# Tuning a minibinder against a bacterial rubredoxin-like domain-containing protein

Target, a bacterial rubredoxin-like domain-containing protein: MRLFRCQICGDPYLGSEPPSFCPFCGAPQRYMVPGEDYVDRNTVPNLSAKSRENLEKALDLEVRNASFYYCAANCAPDPLSQAMFKALARTEAEHASLICKILKVPKPEIKPDEKACLKDPKANFAAAHGREEKAVAFYSQAAKEATEDRVKEVFSALTEVETYHIALSETRK

Starting binder, 64 residues: MEVEMEIEGNYLYIRLKEGGEEFNIMINKDVAEEIARYEEFREFLEELDEDDRERVIELLGVSL

In silico complex, binder last:
Amino acid sequence: MRLFRCQICGDPYLGSEPPSFCPFCGAPQRYMVPGEDYVDRNTVPNLSAKSRENLEKALDLEVRNASFYYCAANCAPDPLSQAMFKALARTEAEHASLICKILKVPKPEIKPDEKACLKDPKANFAAAHGREEKAVAFYSQAAKEATEDRVKEVFSALTEVETYHIALSETRK
Amino acid sequence: MEVEMEIEGNYLYIRLKEGGEEFNIMINKDVAEEIARYEEFREFLEELDEDDRERVIELLGVSL
């Protein structure tokens, strides 16, 4: 099979083997399934008030972080930092798309927020570290609060993804 | 429908946007010739306008 889909974000990867992680949302390899095994679980009947609230907070968090990372990419003077911040921005934007699929709302337009970032790449990796720590704490708690299997799955997967982002920013700050 | 394409190393990234919805595709160019023979991929190409379809084919380096 040459088609894999991410069970978290739903986007397809075409290649010879499942990638080590989802190239769109960063989810672990175990979520990269053959296309014929993919099941769209994003229509969650009777979302609890708590999960709806947490999904709305998650959307705001992801949009703000994507806007920060796009700004950081625009400000970076070196190609490596530009590429790394752009990749992080795309991943956060993909998380926003996923959350919108569950909430059944259109994805907001995401633009660089020049007030959100600094000019120095090391300062921005340090700021990213703090943002990612808050994201891990939020998603971990939101996963515990979720009663719906799909919502718990998504928040748990995003906890793992943001934990990887902490490790990345730690080496660059 | 808006279609954006970018080469990232050995991968072709395609982003489709319509009505606030977004769909992303990533294709490993190492298997591009095999993928180009896949019926569902050819059907995808036919949904693109001619300019976008020609660009996908050019970027993948395949013959149809």

The binder's third strand paired with target P12 and L14 through backbone hydrogen bonds. Around that pairing, the target offered packing surfaces at Y13, P23 and F24, and charges at D11, R90, E94 and K107. Every binding verdict and structure here was computed, not measured.

Residues belong to the binder unless marked as the target's.

## 1. Y11F/E22D/I25M/E34F

Y11 and I25 rested on target Y13 and P12, while E22 and E34 formed salt bridges with target K107 and R2. The predicted effect on affinity was strongly detrimental. No reliable complex emerged, perhaps because shortening one acid and removing the other compromised both bridges.

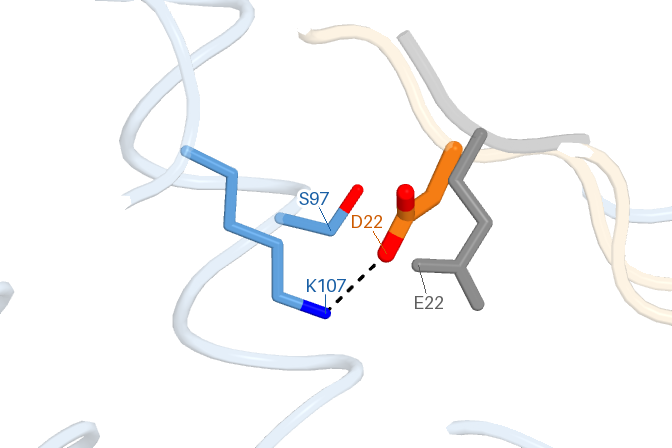
E22D near target S97 and K107, with the old side chain gray, the new one orange and target residues blue. Throughout, dashed lines are the polar contacts of just the one model drawn; a bond that most other predictions lack is treated as absent in the text.

## 2. E6H/F23L/N24D/I27A

E6 paired with target K86 and R90, N24 hydrogen-bonded to target D11 and E94, and F23 and I27 touched target P12 and L14. With these swaps introduced, binding was predicted to weaken sharply. The binder's placement became uncertain. An aspartate between two acids plausibly caused repulsion, while smaller hydrophobes offered less packing.

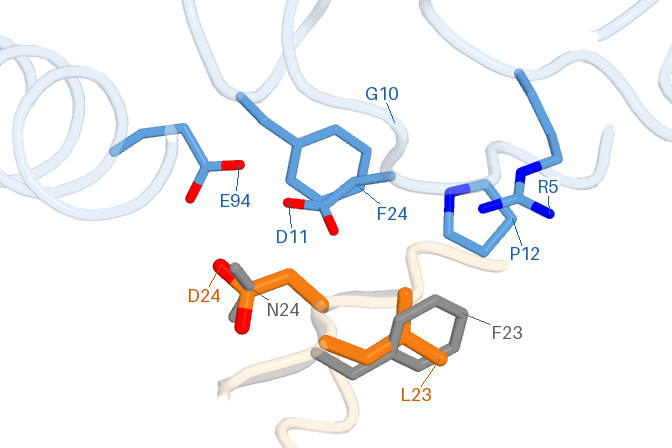
N24D and F23L near target D11, P12 and E94.

## 3. N24Y/V31Q

N24 sat against target D11 and F24, and V31 against target G15 and S16. When both swaps entered the running best, modelled binding was greatly weakened. No convincing arrangement was found, and either larger side chain may have crowded the interface.

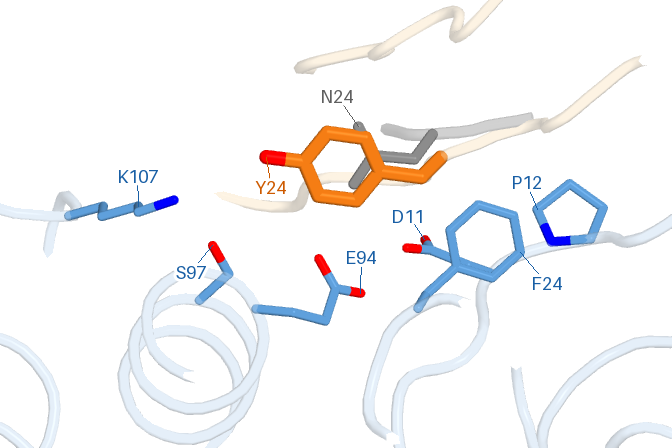
N24Y near target D11, F24 and E94.

## 4. Y13E/I25K

Binder Y13 leaned on target F24, and I25 on target P12. Had this pair been adopted, the target would be expected to be held far more weakly. The mutant lacked a dependable binding mode, possibly because charges are costly to bury against nonpolar surfaces.

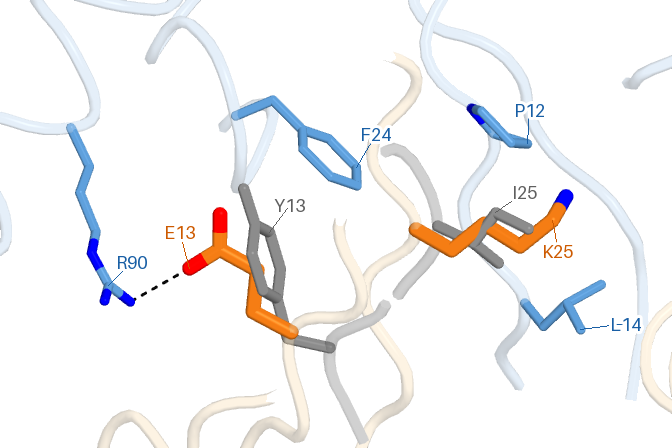
I25K and Y13E near target P12, L14, F24 and R90.

## 5. F23S/E34I

F23 covered target P12, and E34, in the first helix, paired with target R2. Versus the running best, this mutant was predicted to be much the weaker binder. Its position was unresolved, and giving up both aromatic packing and a salt bridge could explain why.

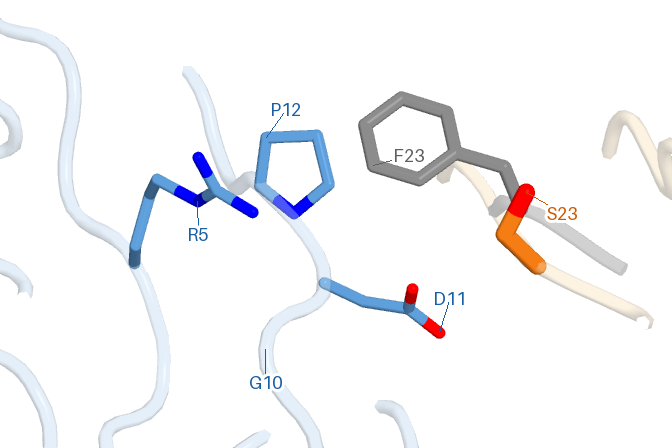
F23S near target R5, G10, D11 and P12.

## 6. N24K/Y38L

N24 hydrogen-bonded to target D11 and E94, while loop residue Y38 only grazed target M1. The modelled complex was tighter, and this mutant became the running best.

K24 formed salt bridges with both acids and still touched target F24, although it lay near the like charge of target K107. L38 settled against target M1. Elsewhere, binder Y13 reached target R90, I25 reached target L14, and N28 gained a hydrogen bond to target Y13. Lysine probably suited the site by offering a positive tip to the acids and a nonpolar stem to the ring, but neither swap was tested alone.

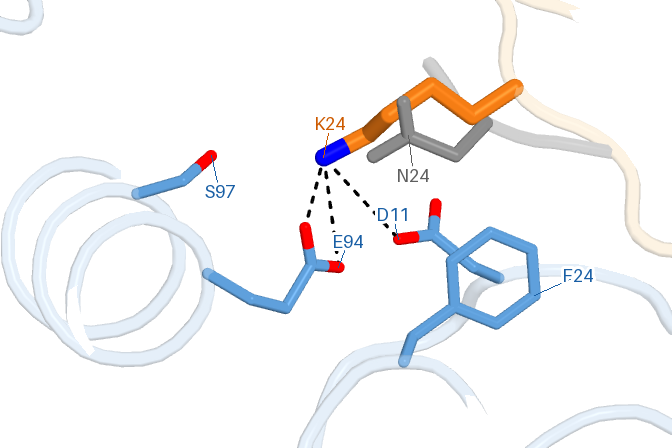
N24K near target D11, F24, E94 and S97.

## 7. I27W/V31Y

I27 touched target L14, and V31 nestled among target M1, L14, G15 and S16. The computed effect on affinity was severely detrimental. No trustworthy complex formed, suggesting too little room for one or both rings.

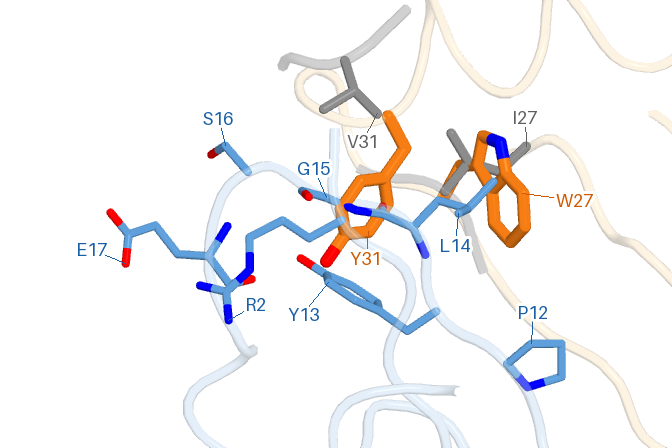
V31Y and I27W overlaid on the earlier design's pose, near target L14, G15 and S16.

## 8. K24H/M26F/N28V/D30Q

K24 bridged the target's two acids, M26 and N28 paired with the target strand, and D30 hydrogen-bonded to target S16. With these swaps made, predicted binding fell steeply. The binder could not be placed reliably. Mostly neutral histidine probably replaced lysine poorly, and rigid phenylalanine may not have fitted methionine's space.

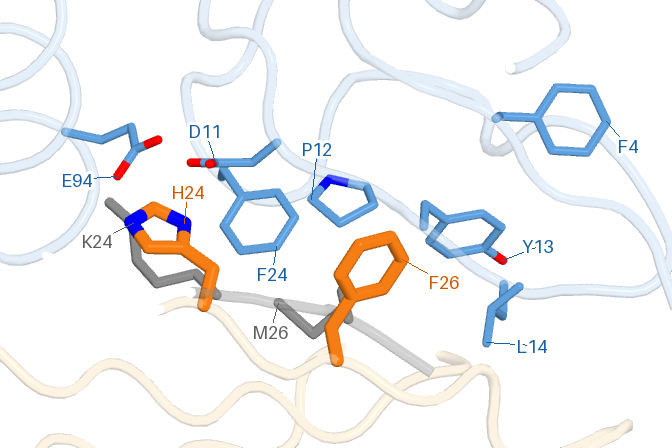
K24H and M26F overlaid on the earlier design's pose, near target D11, Y13, F24 and E94.

## 9. E21Y/K24N/D30S/V31P

E21 had no steady partner, K24 held its salt bridges, and D30 and V31 both met target S16. Introduced into the running best, these swaps greatly weakened modelled binding. The docking was uncertain. Besides the lost charge at 24, proline may have distorted the loop.

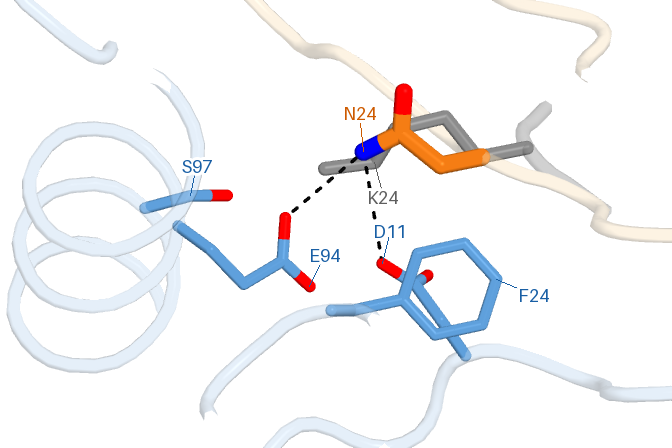
K24N near target D11, F24 and E94.

## 10. F23E/K29L/E39P/E43S

Of these four, only F23 steadily touched the target, at P12. Adopting them was predicted to loosen the hold on the target drastically. No clear interface remained. Glutamate is a poor substitute for a packing ring, and proline could have disturbed the second helix.

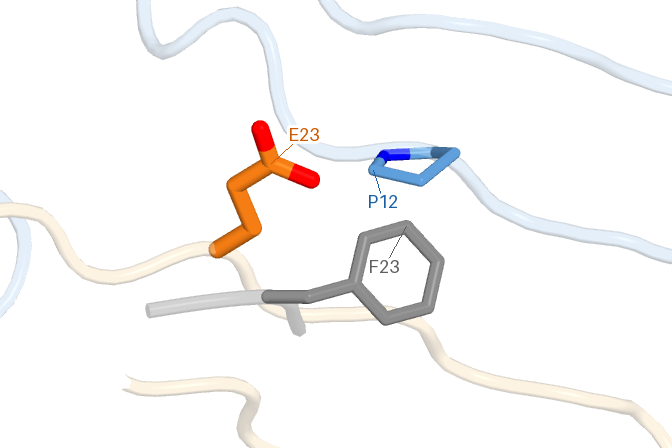
F23E beside target P12.

## 11. Y13F/E18D/K24H/L38Y

Binder Y13 touched target F24 and R90, K24 engaged both target acids, and L38 met target M1, while E18 had no lasting contact. Against the running best, this was computed to be a far weaker binder. It found no reliable position, with the lost lysine charge again a plausible contributor.

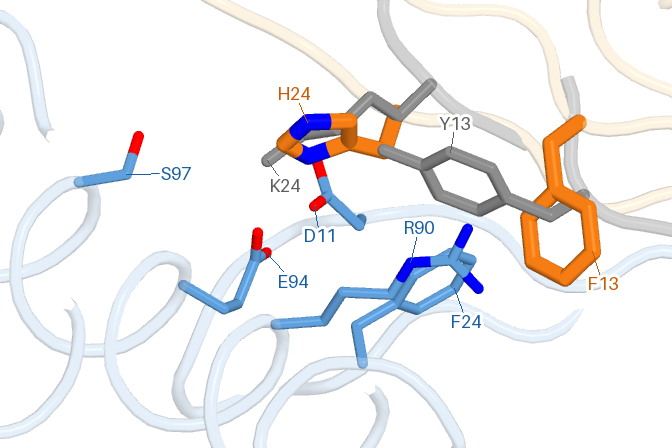
K24H and Y13F near target D11, F24, R90 and E94.

## 12. K24N/I25M

K24 paired with target D11 and E94, and I25 lay across target P12 and L14. The complex was predicted to be much looser, with no settled geometry. Since the starting design docked with asparagine at 24, suspicion also fell on methionine, which lacks isoleucine's strand-favoring β-branch.

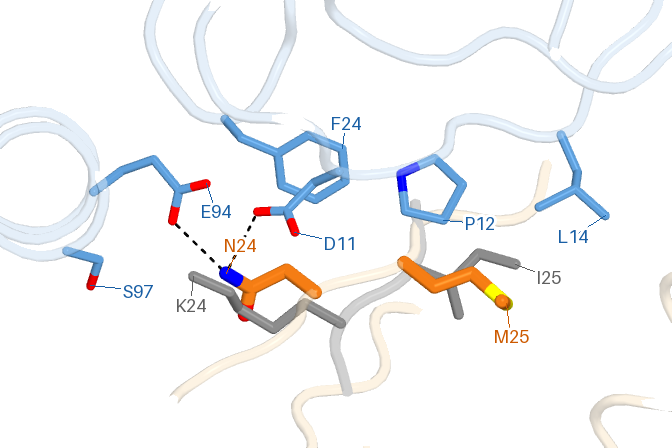
K24N and I25M near target D11, P12, L14 and E94.

## 13. E8Y/K24Y/N28V/V31N

E8 paired with target R90, K24 with the target acids, and N28 with target Y13 and L14, while V31 packed around target G15. The expected effect on affinity was heavily detrimental. No credible complex appeared, possibly because several salt bridges were removed together.

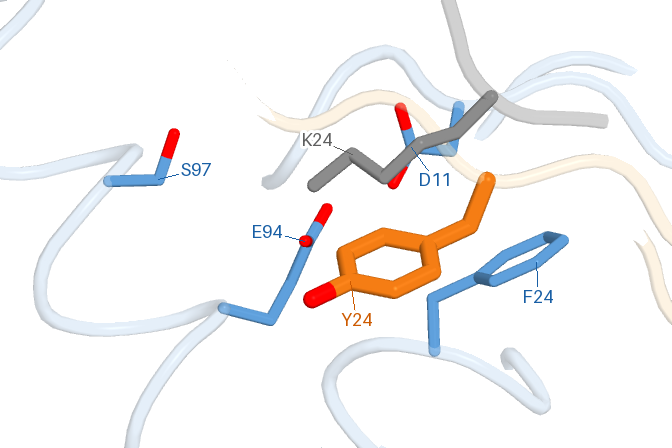
K24Y near target D11, F24 and E94.

## 14. K24S/E34D

K24 reached target D11, F24 and E94, and E34 hydrogen-bonded to the backbone of target M1. With both swaps in place, binding was predicted to drop sharply. The binding mode was undefined, and the shorter side chains probably could not span the same gaps.

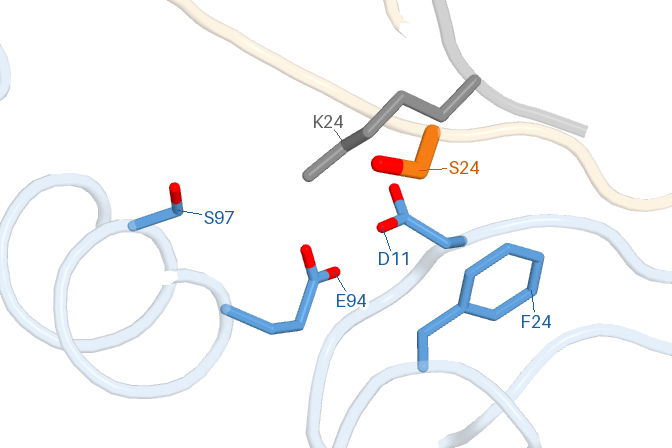
K24S near target D11, F24 and E94.

## 15. Y11L/M26R

Y11 rested on target Y13, and M26 lay among target Y13, P23 and F24. When these swaps were added, computed binding was severely weakened. The binder had no dependable placement, perhaps because arginine brought charge into a largely nonpolar patch.

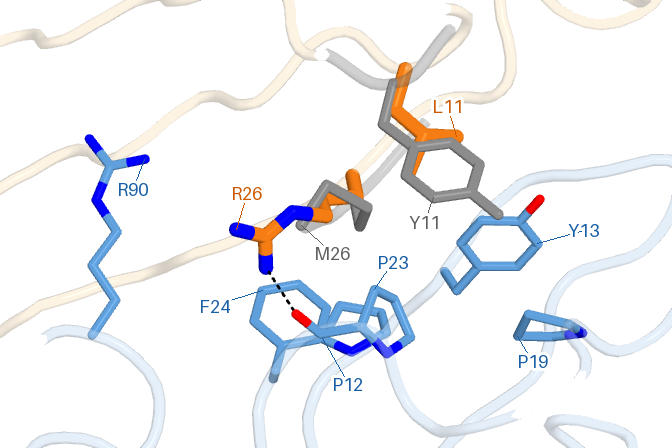
M26R and Y11L near target Y13, P23, F24 and R90.

## 16. R15K/F23M/K24N/L38Y

R15 had no steady contact, F23 touched target P12, K24 bridged the target acids, and L38 touched target M1. Were these swaps adopted, the target was predicted to be held more weakly.

K15 stayed unengaged, and M23 kept the contact with target P12. N24 made hydrogen bonds in place of salt bridges, while Y38 and E40 met target M1. The three contacts gained elsewhere in mutant 6 disappeared. Reversing that mutant's swaps likely explained the decline, though the other two could have contributed.

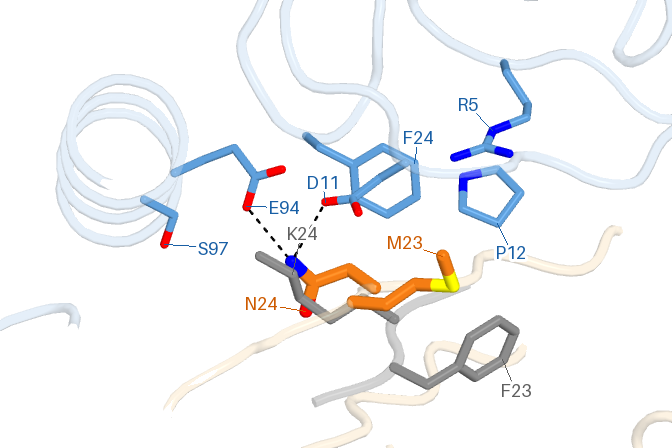
K24N and F23M near target D11, P12 and E94.

## 17. G19D/E21F/I25V/N28E

G19 and E21 had no steady partners, I25 touched target P12 and L14, and N28 bonded to target Y13 and L14. Versus the running best, this mutant was predicted to be much the stronger binder, and its swaps were kept.

F21 packed against target K101, K104 and V105, probably exploiting the lysines' nonpolar stems. Its neighbors G20 and E22 gained backbone hydrogen bonds to target K107 and K101. E28 kept asparagine's hydrogen bonds, touched target G15 and bonded to the backbone of target S16. V25 retained target P12, and D19 only brushed target P106.

The broader interface apparently outweighed the loss of K24's salt bridge to target D11, binder Y13's contact with target R90, and D30's bond to the backbone of target S16. No single swap could be credited.

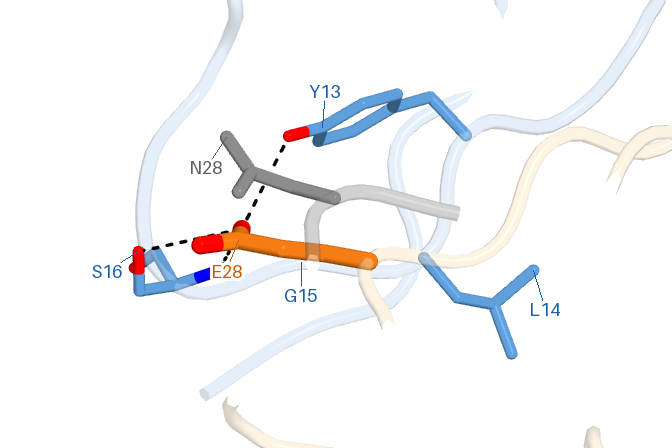
N28E near target Y13, L14, G15 and S16.

## What this target wants from a binder

The best design overall was mutant 17, carrying G19D/E21F/N24K/I25V/N28E/Y38L, with a confident modelled interface and far better predicted binding than the start.

Final sequence: MEVEMEIEGNYLYIRLKEDGFEFKVMIEKDVAEEIARLEEFREFLEELDEDDRERVIELLGVSL

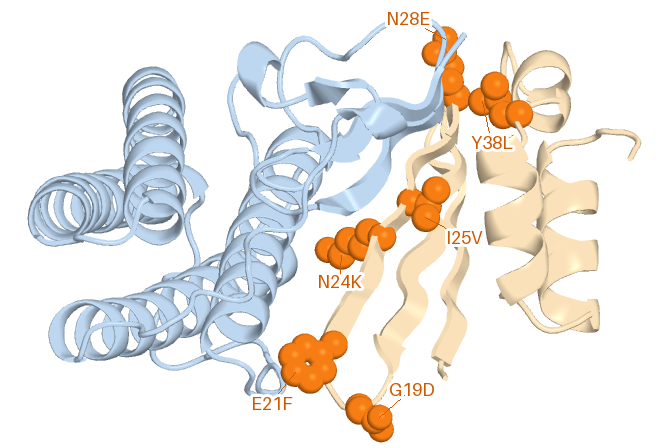
The final complex, with the target pale blue, the binder pale orange and side chains changed from the start as orange spheres.

The predictions favor a strand paired with target P12 and L14, presenting hydrophobic residues at 23 and 27, a β-branched one at 25, and methionine at 26 against target Y13, P23 and F24. They also favor lysine at 24 near target D11 and E94, phenylalanine at 21 against target K101, K104 and V105, and a hydrogen-bond acceptor such as glutamate at 28. Aliphatic residues at 31 and 38 cover the target's N-terminus, and acids at 6 and 8 face target R90.

They argue against charges at 23, 25 or 26, acids or rings at 24, and bulky aromatics at 27 and 31. Because every mutant combined several swaps, these position-by-position preferences remain inferences.